# Shaping a nanobody against an anti-sigma F factor antagonist

The starting design is a nanobody that sets its CDR1 and CDR2 loops against a mostly helical surface of the anti-sigma F factor antagonist from Bacillota. All structures and binding effects here are computed, not measured, and may be mistaken.

Target sequence: MELTANITGNILICRVKGELDHHTAEEFRTFVDYNMENNPVKHLLLDLTHLSFMDSSGIGALIGRYKKVSSTGGRVMVVNENKQVSRVFEVSGIYEIIKSYSSISKAINDI

Starting nanobody: QVQLQESGGGLVQAGGSLRLSCAASGNTRLFKAIGWYRQAPGKEREFVAAIFGNIYTDYADSVKGRFTISRDNAKNTVYLQMNSLKPEDTAVYYCASANGDYWGQGTQVTVSS

Modelled complex:
């Protein structure tokens, strides 16, 4: 799994490449939490464009980030076009708390 | 767009068990991600447990190992099985959609020593 972070305004943009599952979820949580805590950001945008797989551990990691970010008034947003990931989001009901966008610019413009 | 109704509360002695139900009516597409919350007198509402579809459950540390959340999709109902109840579990229990837009009326749980 590869993780990178960028900042635009008060938005932390984290790119996730590879798989987000029970093997990788802890690394993802640690990376996102560190960057949220050590930068002047309010919102989290997860660029999942290059994510090939997600399971229930991945969903749990996203929910955990949602709870942290929303506790300070921020939003969690995702960019995703992968069908497997979209199906996992749909069946879990995660779209009720996290909006999905087709591009980073669309997500940023919706704030 | 969805209505949530809790039931199953009551008075129970410490160490006892209760099962709470949260039944949904209306637009049940909004019933995939459901949580249980509780509020004791003079305290803020706190998270208890949540279920996301059929694939993810989450629990507050204070209830892990004692409470189990589950669902019956055919009945559009989410359950909270509460075992090994303690006096500090005394509260009004609410079910709610994960986004916080829809809440039930609450059901009282009282655990006596």
């Amino acid at each position: 799994m590869e993780l990178t972070a960028n900042i635009t305004g008060n938005i932390l943009i984290c790119r996730v490449k590879g798989e987000l599952d029970h093997h990788t979820a802890e690394e993802f949580r640690t990376f996102v939490d560190y960057n949220m805590e050590n930068n002047p950001v309010k919102h989290l945008l997860l660029d999942l464009t290059h994510l090939s797989f997600m399971d229930s551990s991945g969903i749990g990691a996203l929910i955990g980030r949602y709870k942290k970010v929303s506790s300070t008034g921020g939003r969690v947003m995702v960019v995703n076009e992968n069908k497997q990931v979209s199906r996992v989001f749909e069946v879990s009901g995660i779209y009720e708390i996290i909006k999905s966008y087709s591009s980073i610019s669309k997500a940023i413009n919706d704030i | 767009q969805v209505q949530l109704q809790e039931s199953g509360g009551g008075l129970v002695q410490a160490g006892g068990s209760l099962r709470l139900s949260c039944a949904a009516s209306g637009n049940t597409r909004l019933f995939k991600a459901i949580g249980w919350y509780r509020q004791a007198p003079g305290k803020e509402r706190e998270f208890v447990a949540a279920i996301f579809g059929n694939i993810y459950t989450d629990y507050a540390d204070s209830v892990k190992g004692r409470f189990t959340i589950s669902r019956d999709n055919a009945k559009n109902t989410v359950y909270l099985q509460m075992n090994s109840l303690k006096p500090e579990d005394t509260a009004v229990y609410y079910c709610a959609s994960a986004n916080g837009d829809y809440w039930g009326q609450g059901t009282q749980v009282t655990v006596s020593s």

Numbering runs sequentially along each chain, without an antibody scheme. In CDR1, Lys32 hydrogen-bonds to the backbone of target Glu90 and, with Ala33, rests on the target's loop residue Gly93. In CDR2, Phe52 and Tyr56 cover a nonpolar patch around target Ile63, while Gly53 and Ile55 meet target Ser92. Nanobody Asp58 forms a salt bridge with target Lys67. Each round alters the nanobody, starting from the best design so far.

## The CDR2 aromatics and their CDR1 neighbours

Round 1 changes Leu30 to Arg and Phe52 to Tyr. Leu30 only grazes target Glu96, whereas Phe52 packs against target Ile63, Ser92 and Ile97. Predicted affinity rises, and both substitutions are carried forward. Tyr52 keeps the Ile63 and Ser92 contacts, Arg30 brushes target Tyr95 and Glu96, and nanobody Lys32 and Ala33 gain backbone hydrogen bonds to Glu96. A better-seated CDR1 may explain the gain, though neither substitution can be credited alone.

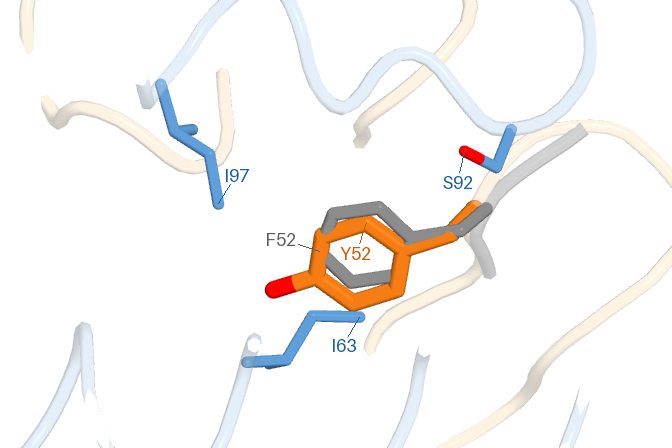
Phe52 to Tyr beside target Ile63, Ser92 and Ile97, with the old side chain gray, the new one orange and target residues blue. Dashes in these pictures mark polar contacts in a single prediction; the discussion ignores those that don't recur across predictions.

Round 2 takes Lys32 to Tyr and Tyr56 to Asn. The lysine touches target Glu90, Gly93 and Glu96, and the tyrosine lies over target Ile59, Gly60 and Ile63. The variant comes out far behind in the prediction and is dropped. No reliable binding pose emerges. Losing either a positive charge near the glutamates or a ring on the nonpolar patch could be responsible.

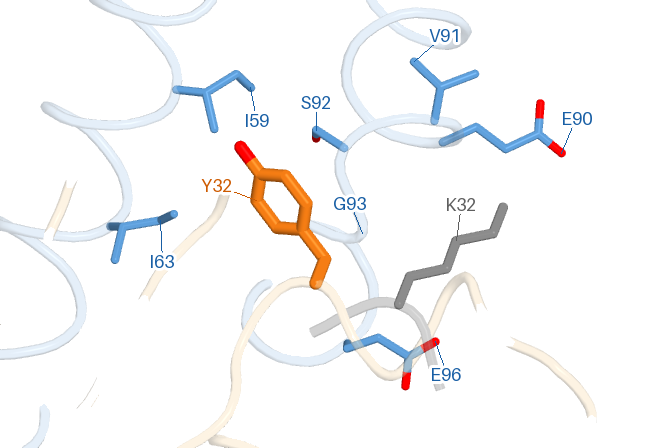
Lys32 to Tyr, with target residues including Glu90, Gly93 and Glu96.

Round 3 combines Ala33 to Pro with Tyr56 to Ile. Ala33 packs against target Glu96 and bonds to it through the backbone, while Tyr56 covers target Ile59, Gly60 and Ile63. Predicted affinity falls sharply, so the pair is discarded. The complex cannot be modelled with confidence, and the two effects cannot be separated.

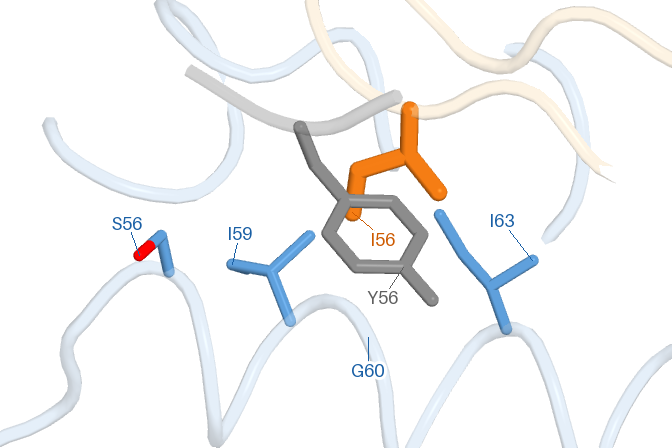
Tyr56 to Ile near target Ser56, Ile59, Gly60 and Ile63.

Round 4 changes only Tyr56 to Thr, at that same patch. This design scores far below the best so far in the prediction, and Tyr56 stays. Threonine reaches target Ile59 but neither Gly60 nor Ile63. Glycine leaves a flat spot on a helix, which a broad ring can probably cover better than a short, branched side chain.

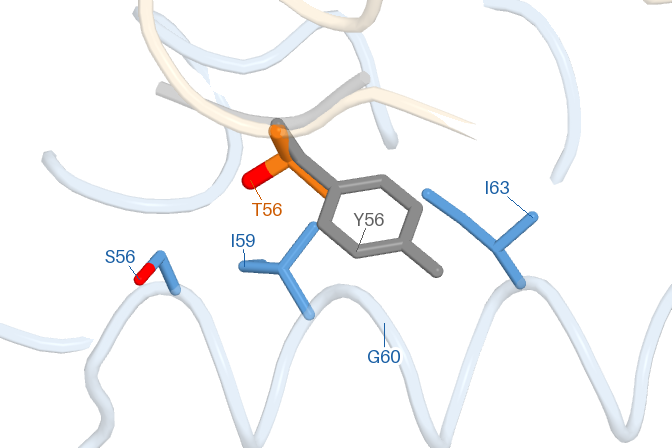
Tyr56 to Thr near target Ile59, Gly60 and Ile63.

## The CDR2 turn and positions at the margin

Round 5 changes Gly53 to Asp, at a point where the nanobody's backbone hydrogen-bonds to that of target Ser92. Predicted affinity falls steeply, and the glycine is kept. The variant has no dependable pose. With the backbones so close, there is probably little room for a side chain, particularly a charged one.

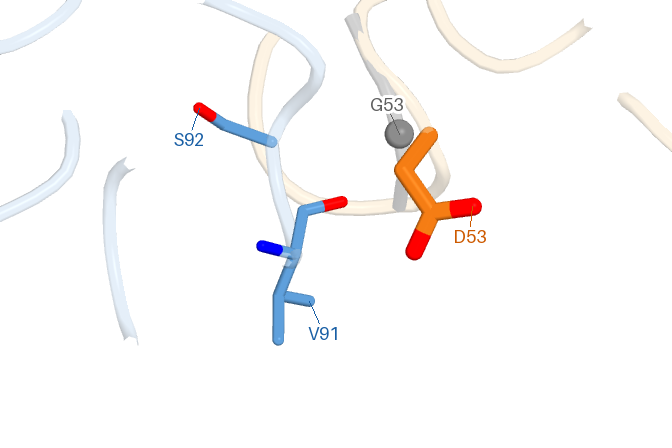
Gly53 to Asp beside target Val91 and Ser92.

Round 6 changes Ile55 to Leu and, in CDR3, Ala98 to Met. Ile55 rests on target Ser92, and Ala98 lightly touches target Tyr66 and Ile97. The pair comes out ahead in the prediction and is adopted. Leu55 still packs on Ser92, and Met98 merely grazes Ile97. A subtly better nonpolar fit is possible, but the contacts do not show which substitution helps.

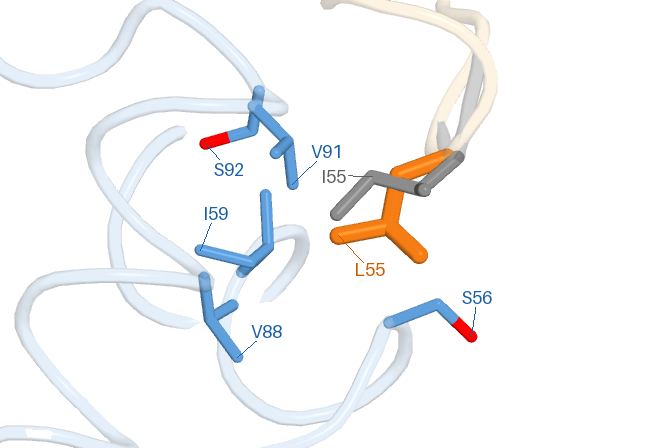
Ile55 to Leu among target Ile59, Val88, Val91 and Ser92.

Round 7 changes Ile34 to Met, at a CDR1 position with no lasting target contact. Predicted affinity rises, and Met34 is carried forward. It makes no lasting contact either, so the interface does not explain the gain. Packing inside the nanobody may support the loop differently.

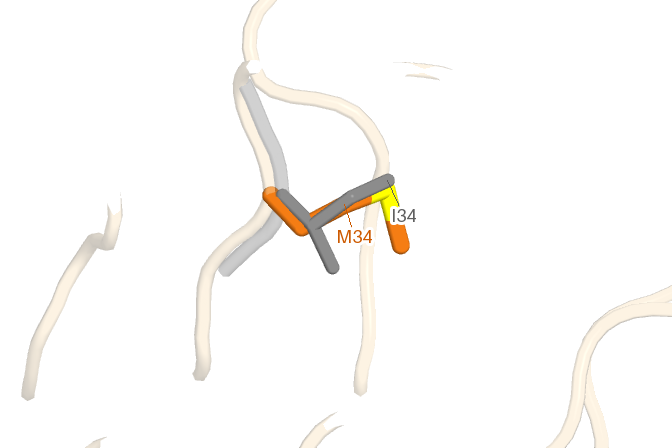
Ile34 to Met, with no target residue near enough to be drawn.

## CDR1 along the target's loop

Round 8 changes Phe31 to Leu and returns Tyr52 to Phe. Phe31 packs against target Glu96, and Tyr52 against target Ile63 and Ser92. Predicted affinity is about level, so the best design so far stands. Phe52 regains target Ile97, but Leu31 only skims Glu96, and nanobody Lys32 loses its bond to target Glu90. These differences may offset one another. Either ring seems workable at position 52.

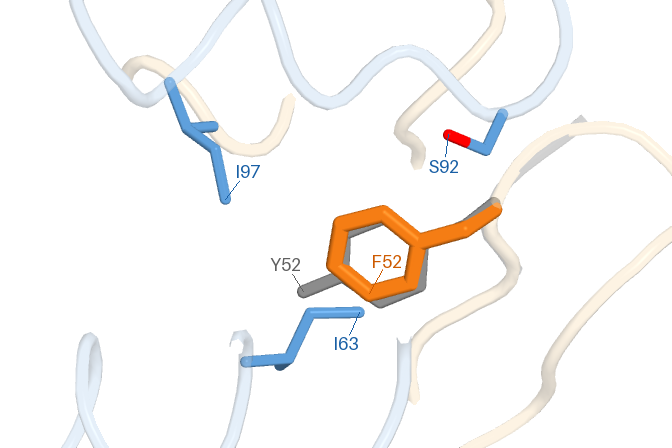
Tyr52 to Phe beside target Ile63, Ser92 and Ile97.

Round 9 makes Ala33 to Pro alone. The alanine now sits on target Gly93 and has a backbone hydrogen bond to target Glu96. The design falls far behind in the prediction and is set aside. Pro33 touches both residues, but the backbone bonds to Glu96 from nanobody positions 32 and 33 vanish. Proline lacks an amide hydrogen and restricts the backbone, which likely spoils this pairing.

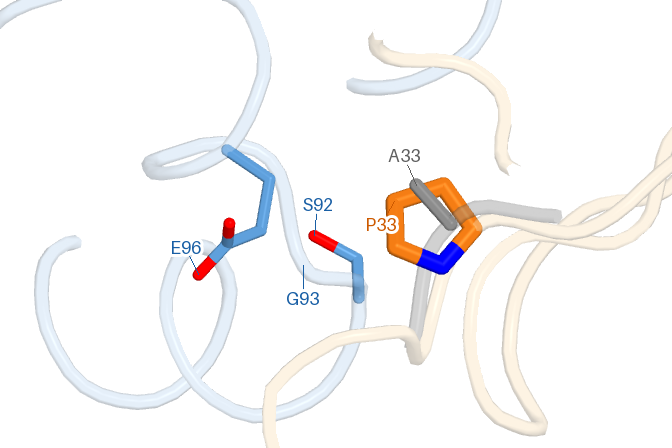
Ala33 to Pro beside target Ser92, Gly93 and Glu96.

Round 10 changes Lys32 to His and Met98 to Asp. Lys32 bonds to target Glu90 and Glu96 and now leans on target Val91, while Met98 grazes target Tyr66 and Ile97. A large fall in predicted affinity rules the pair out. No trustworthy pose is found. Histidine lacks lysine's reach and dependable charge, and aspartate brings negative charge toward a nonpolar edge, so either could contribute.

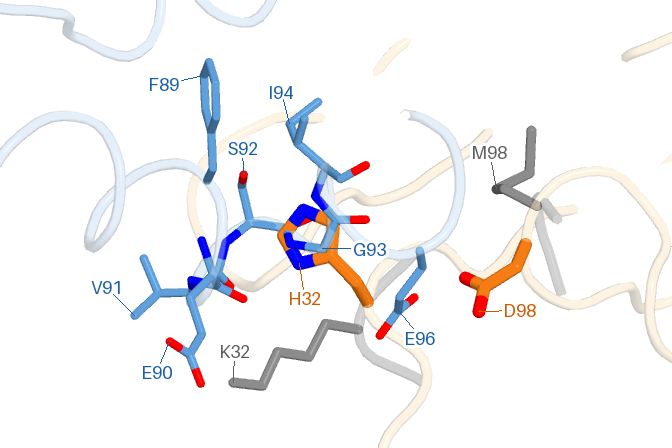
Lys32 to His and Met98 to Asp, laid onto the earlier design's pose, with target residues including Glu90, Val91 and Glu96.

Round 11 pairs Ala33 to Asp with Met98 to Ala. Ala33 meets target Gly93 and Glu96, and Met98 lies at the fringe by target Ile97. In the prediction the variant scores far below the best design so far and is rejected. Its placement on the target is uncertain. Earlier designs tolerate Ala98, so repulsion between Asp33 and Glu96 is a plausible cause, though it is not tested alone.

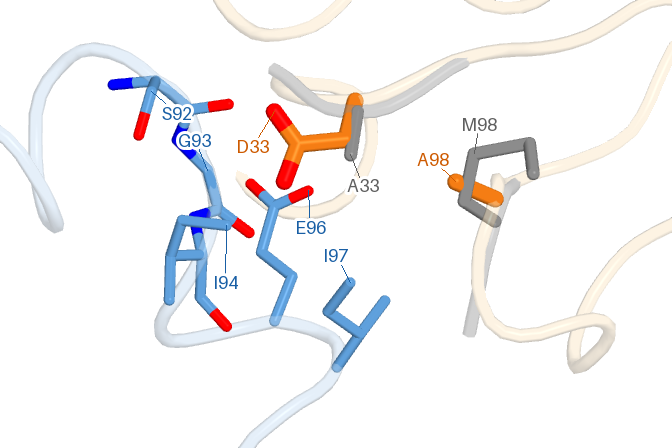
Ala33 to Asp and Met98 to Ala, laid onto the earlier design's pose, near target Gly93, Glu96 and Ile97.

Round 12 changes Phe31 to Asn and Ala33 to Arg. Both original residues contact target Glu96, and Ala33 also touches target Gly93. Predicted affinity falls heavily, and neither is retained. Again the model cannot settle on a pose. Arginine may be too large here despite the nearby negative charge, or the missing Phe31 ring may matter.

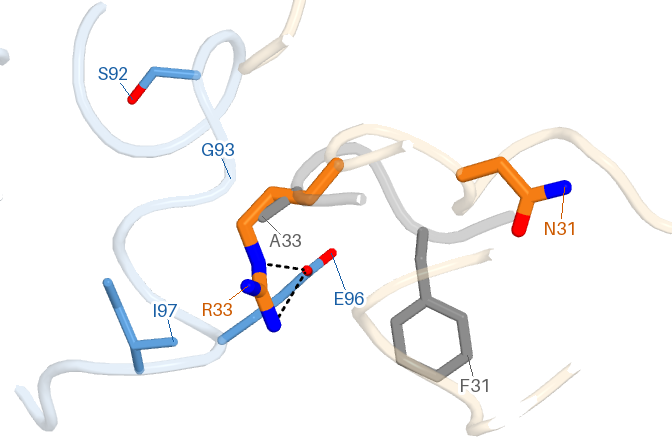
Ala33 to Arg and Phe31 to Asn near target Gly93, Glu96 and Ile97.

## Both loops around target Ser92

Round 13 changes Leu55 to Asn, where the leucine packs on target Ser92. The prediction puts this variant far behind, and Leu55 remains. Asn55 holds no steady contact. Nanobody Asn54 picks up Ser92, but Tyr52 loses it, Tyr56 loses target Ile59, and Lys32 shifts from target Val91 to Gly93. A nonpolar side chain here probably helps seat its neighbours.

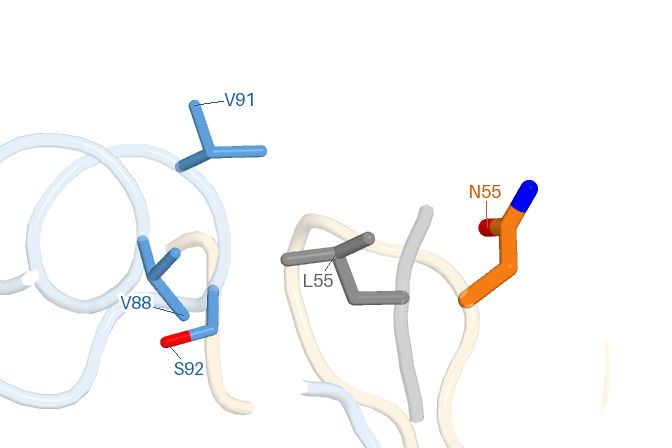
Leu55 to Asn near target Val88, Val91 and Ser92.

Round 14 changes Arg29 to Gln and Ala33 to Gly. Arg29 has no steady target contact, while Ala33 touches target Gly93 and Glu96. Predicted affinity falls a long way, and both are discarded. Gln29 also stays clear of the target. Gly33 keeps the Glu96 bond but loses Gly93. Nanobody Lys32 now packs on those two residues, yet its bond to target Glu90 disappears, as does the bond from nanobody Gly53 to target Ser92. Losing alanine's methyl group may loosen the fit, though Gln29 could share the blame.

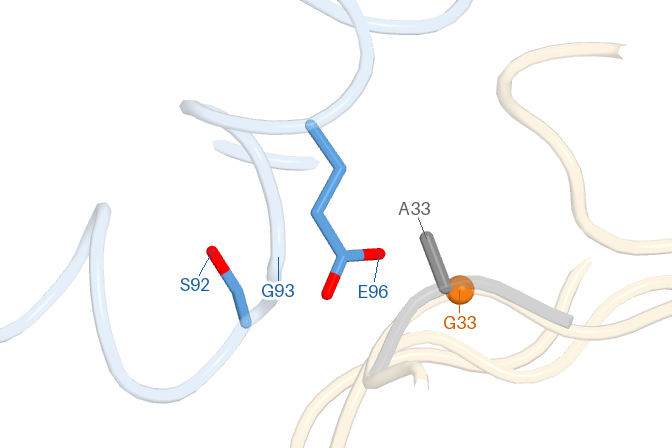
Ala33 to Gly beside target Ser92, Gly93 and Glu96.

Round 15 changes Tyr52 to Ile, replacing the ring that lies against target Ile63 and Ser92. The variant scores far below the best design so far in the prediction, so Tyr52 stays. No convincing pose results. Since phenylalanine is tolerated, the site seems to need a flat ring more than nonpolar character alone.

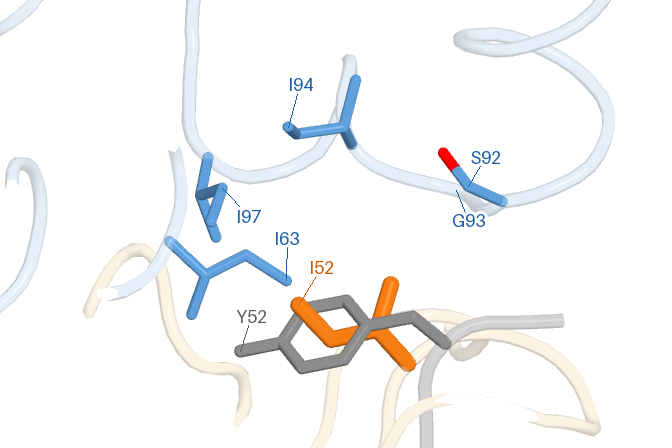
Tyr52 to Ile near target Ile63, Ser92 and Ile97.

Round 16 changes Leu55 to Arg, again at the contact with target Ser92. Predicted affinity falls markedly, and the leucine is kept. Arg55 finds no steady partner, although nanobody Lys32 gains contact with target Gly93. Like asparagine, arginine is probably too polar for a spot near target Val88 and Val91.

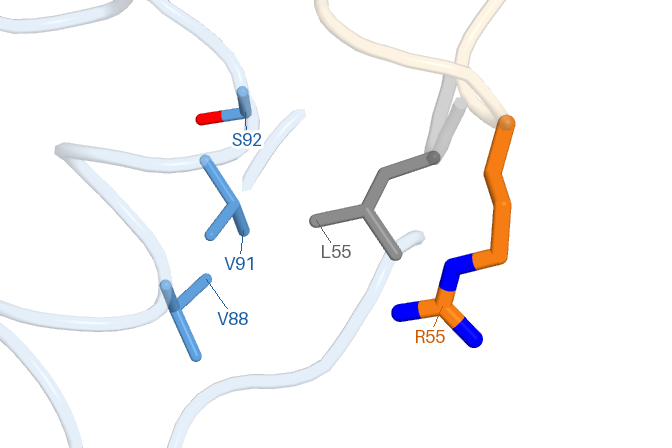
Leu55 to Arg near target Val88, Val91 and Ser92.

## What the target asks of a binder

The best design overall comes from round 7 and carries Leu30 to Arg, Ile34 to Met, Phe52 to Tyr, Ile55 to Leu and Ala98 to Met. It scores far above the start in the prediction, and its interface is modelled with confidence.

Final nanobody: QVQLQESGGGLVQAGGSLRLSCAASGNTRRFKAMGWYRQAPGKEREFVAAIYGNLYTDYADSVKGRFTISRDNAKNTVYLQMNSLKPEDTAVYYCASMNGDYWGQGTQVTVSS

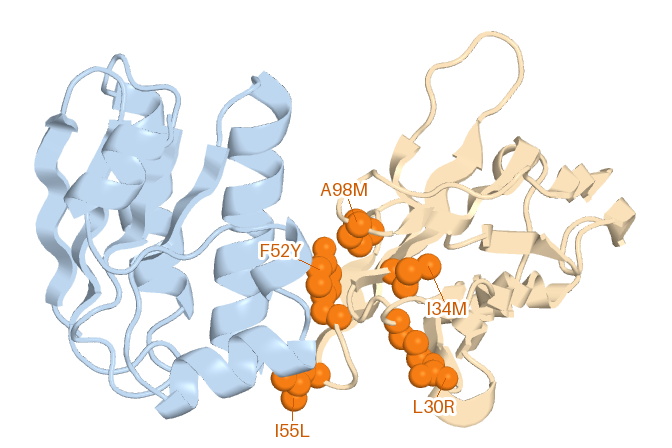
The whole final complex, with the target pale blue, the nanobody pale orange and side chains that differ from the start as orange spheres.

In CDR2, the predictions favor aromatic rings at positions 52 and 56 over the patch around target Ile63. They also favor glycine at 53 and a nonpolar residue such as leucine at 55, both against target Ser92. The salt bridge from nanobody Asp58 to target Lys67 persists, though no round tests it.

In CDR1, they favor alanine at 33 against target Gly93, with the backbone at 32 and 33 free to bond to target Glu96. Lys32 reaches target Glu90 and Phe31 packs on Glu96, but neither is varied alone. Met34 appears to help indirectly, while Arg30 and CDR3's Met98 are peripheral and of uncertain individual value.

The predictions argue against smaller, nonaromatic residues at 52 or 56, aspartate at 53, polar or charged residues at 55, and proline at 33. Aspartate, arginine and glycine at 33 are also best avoided, although each is tried only alongside another substitution.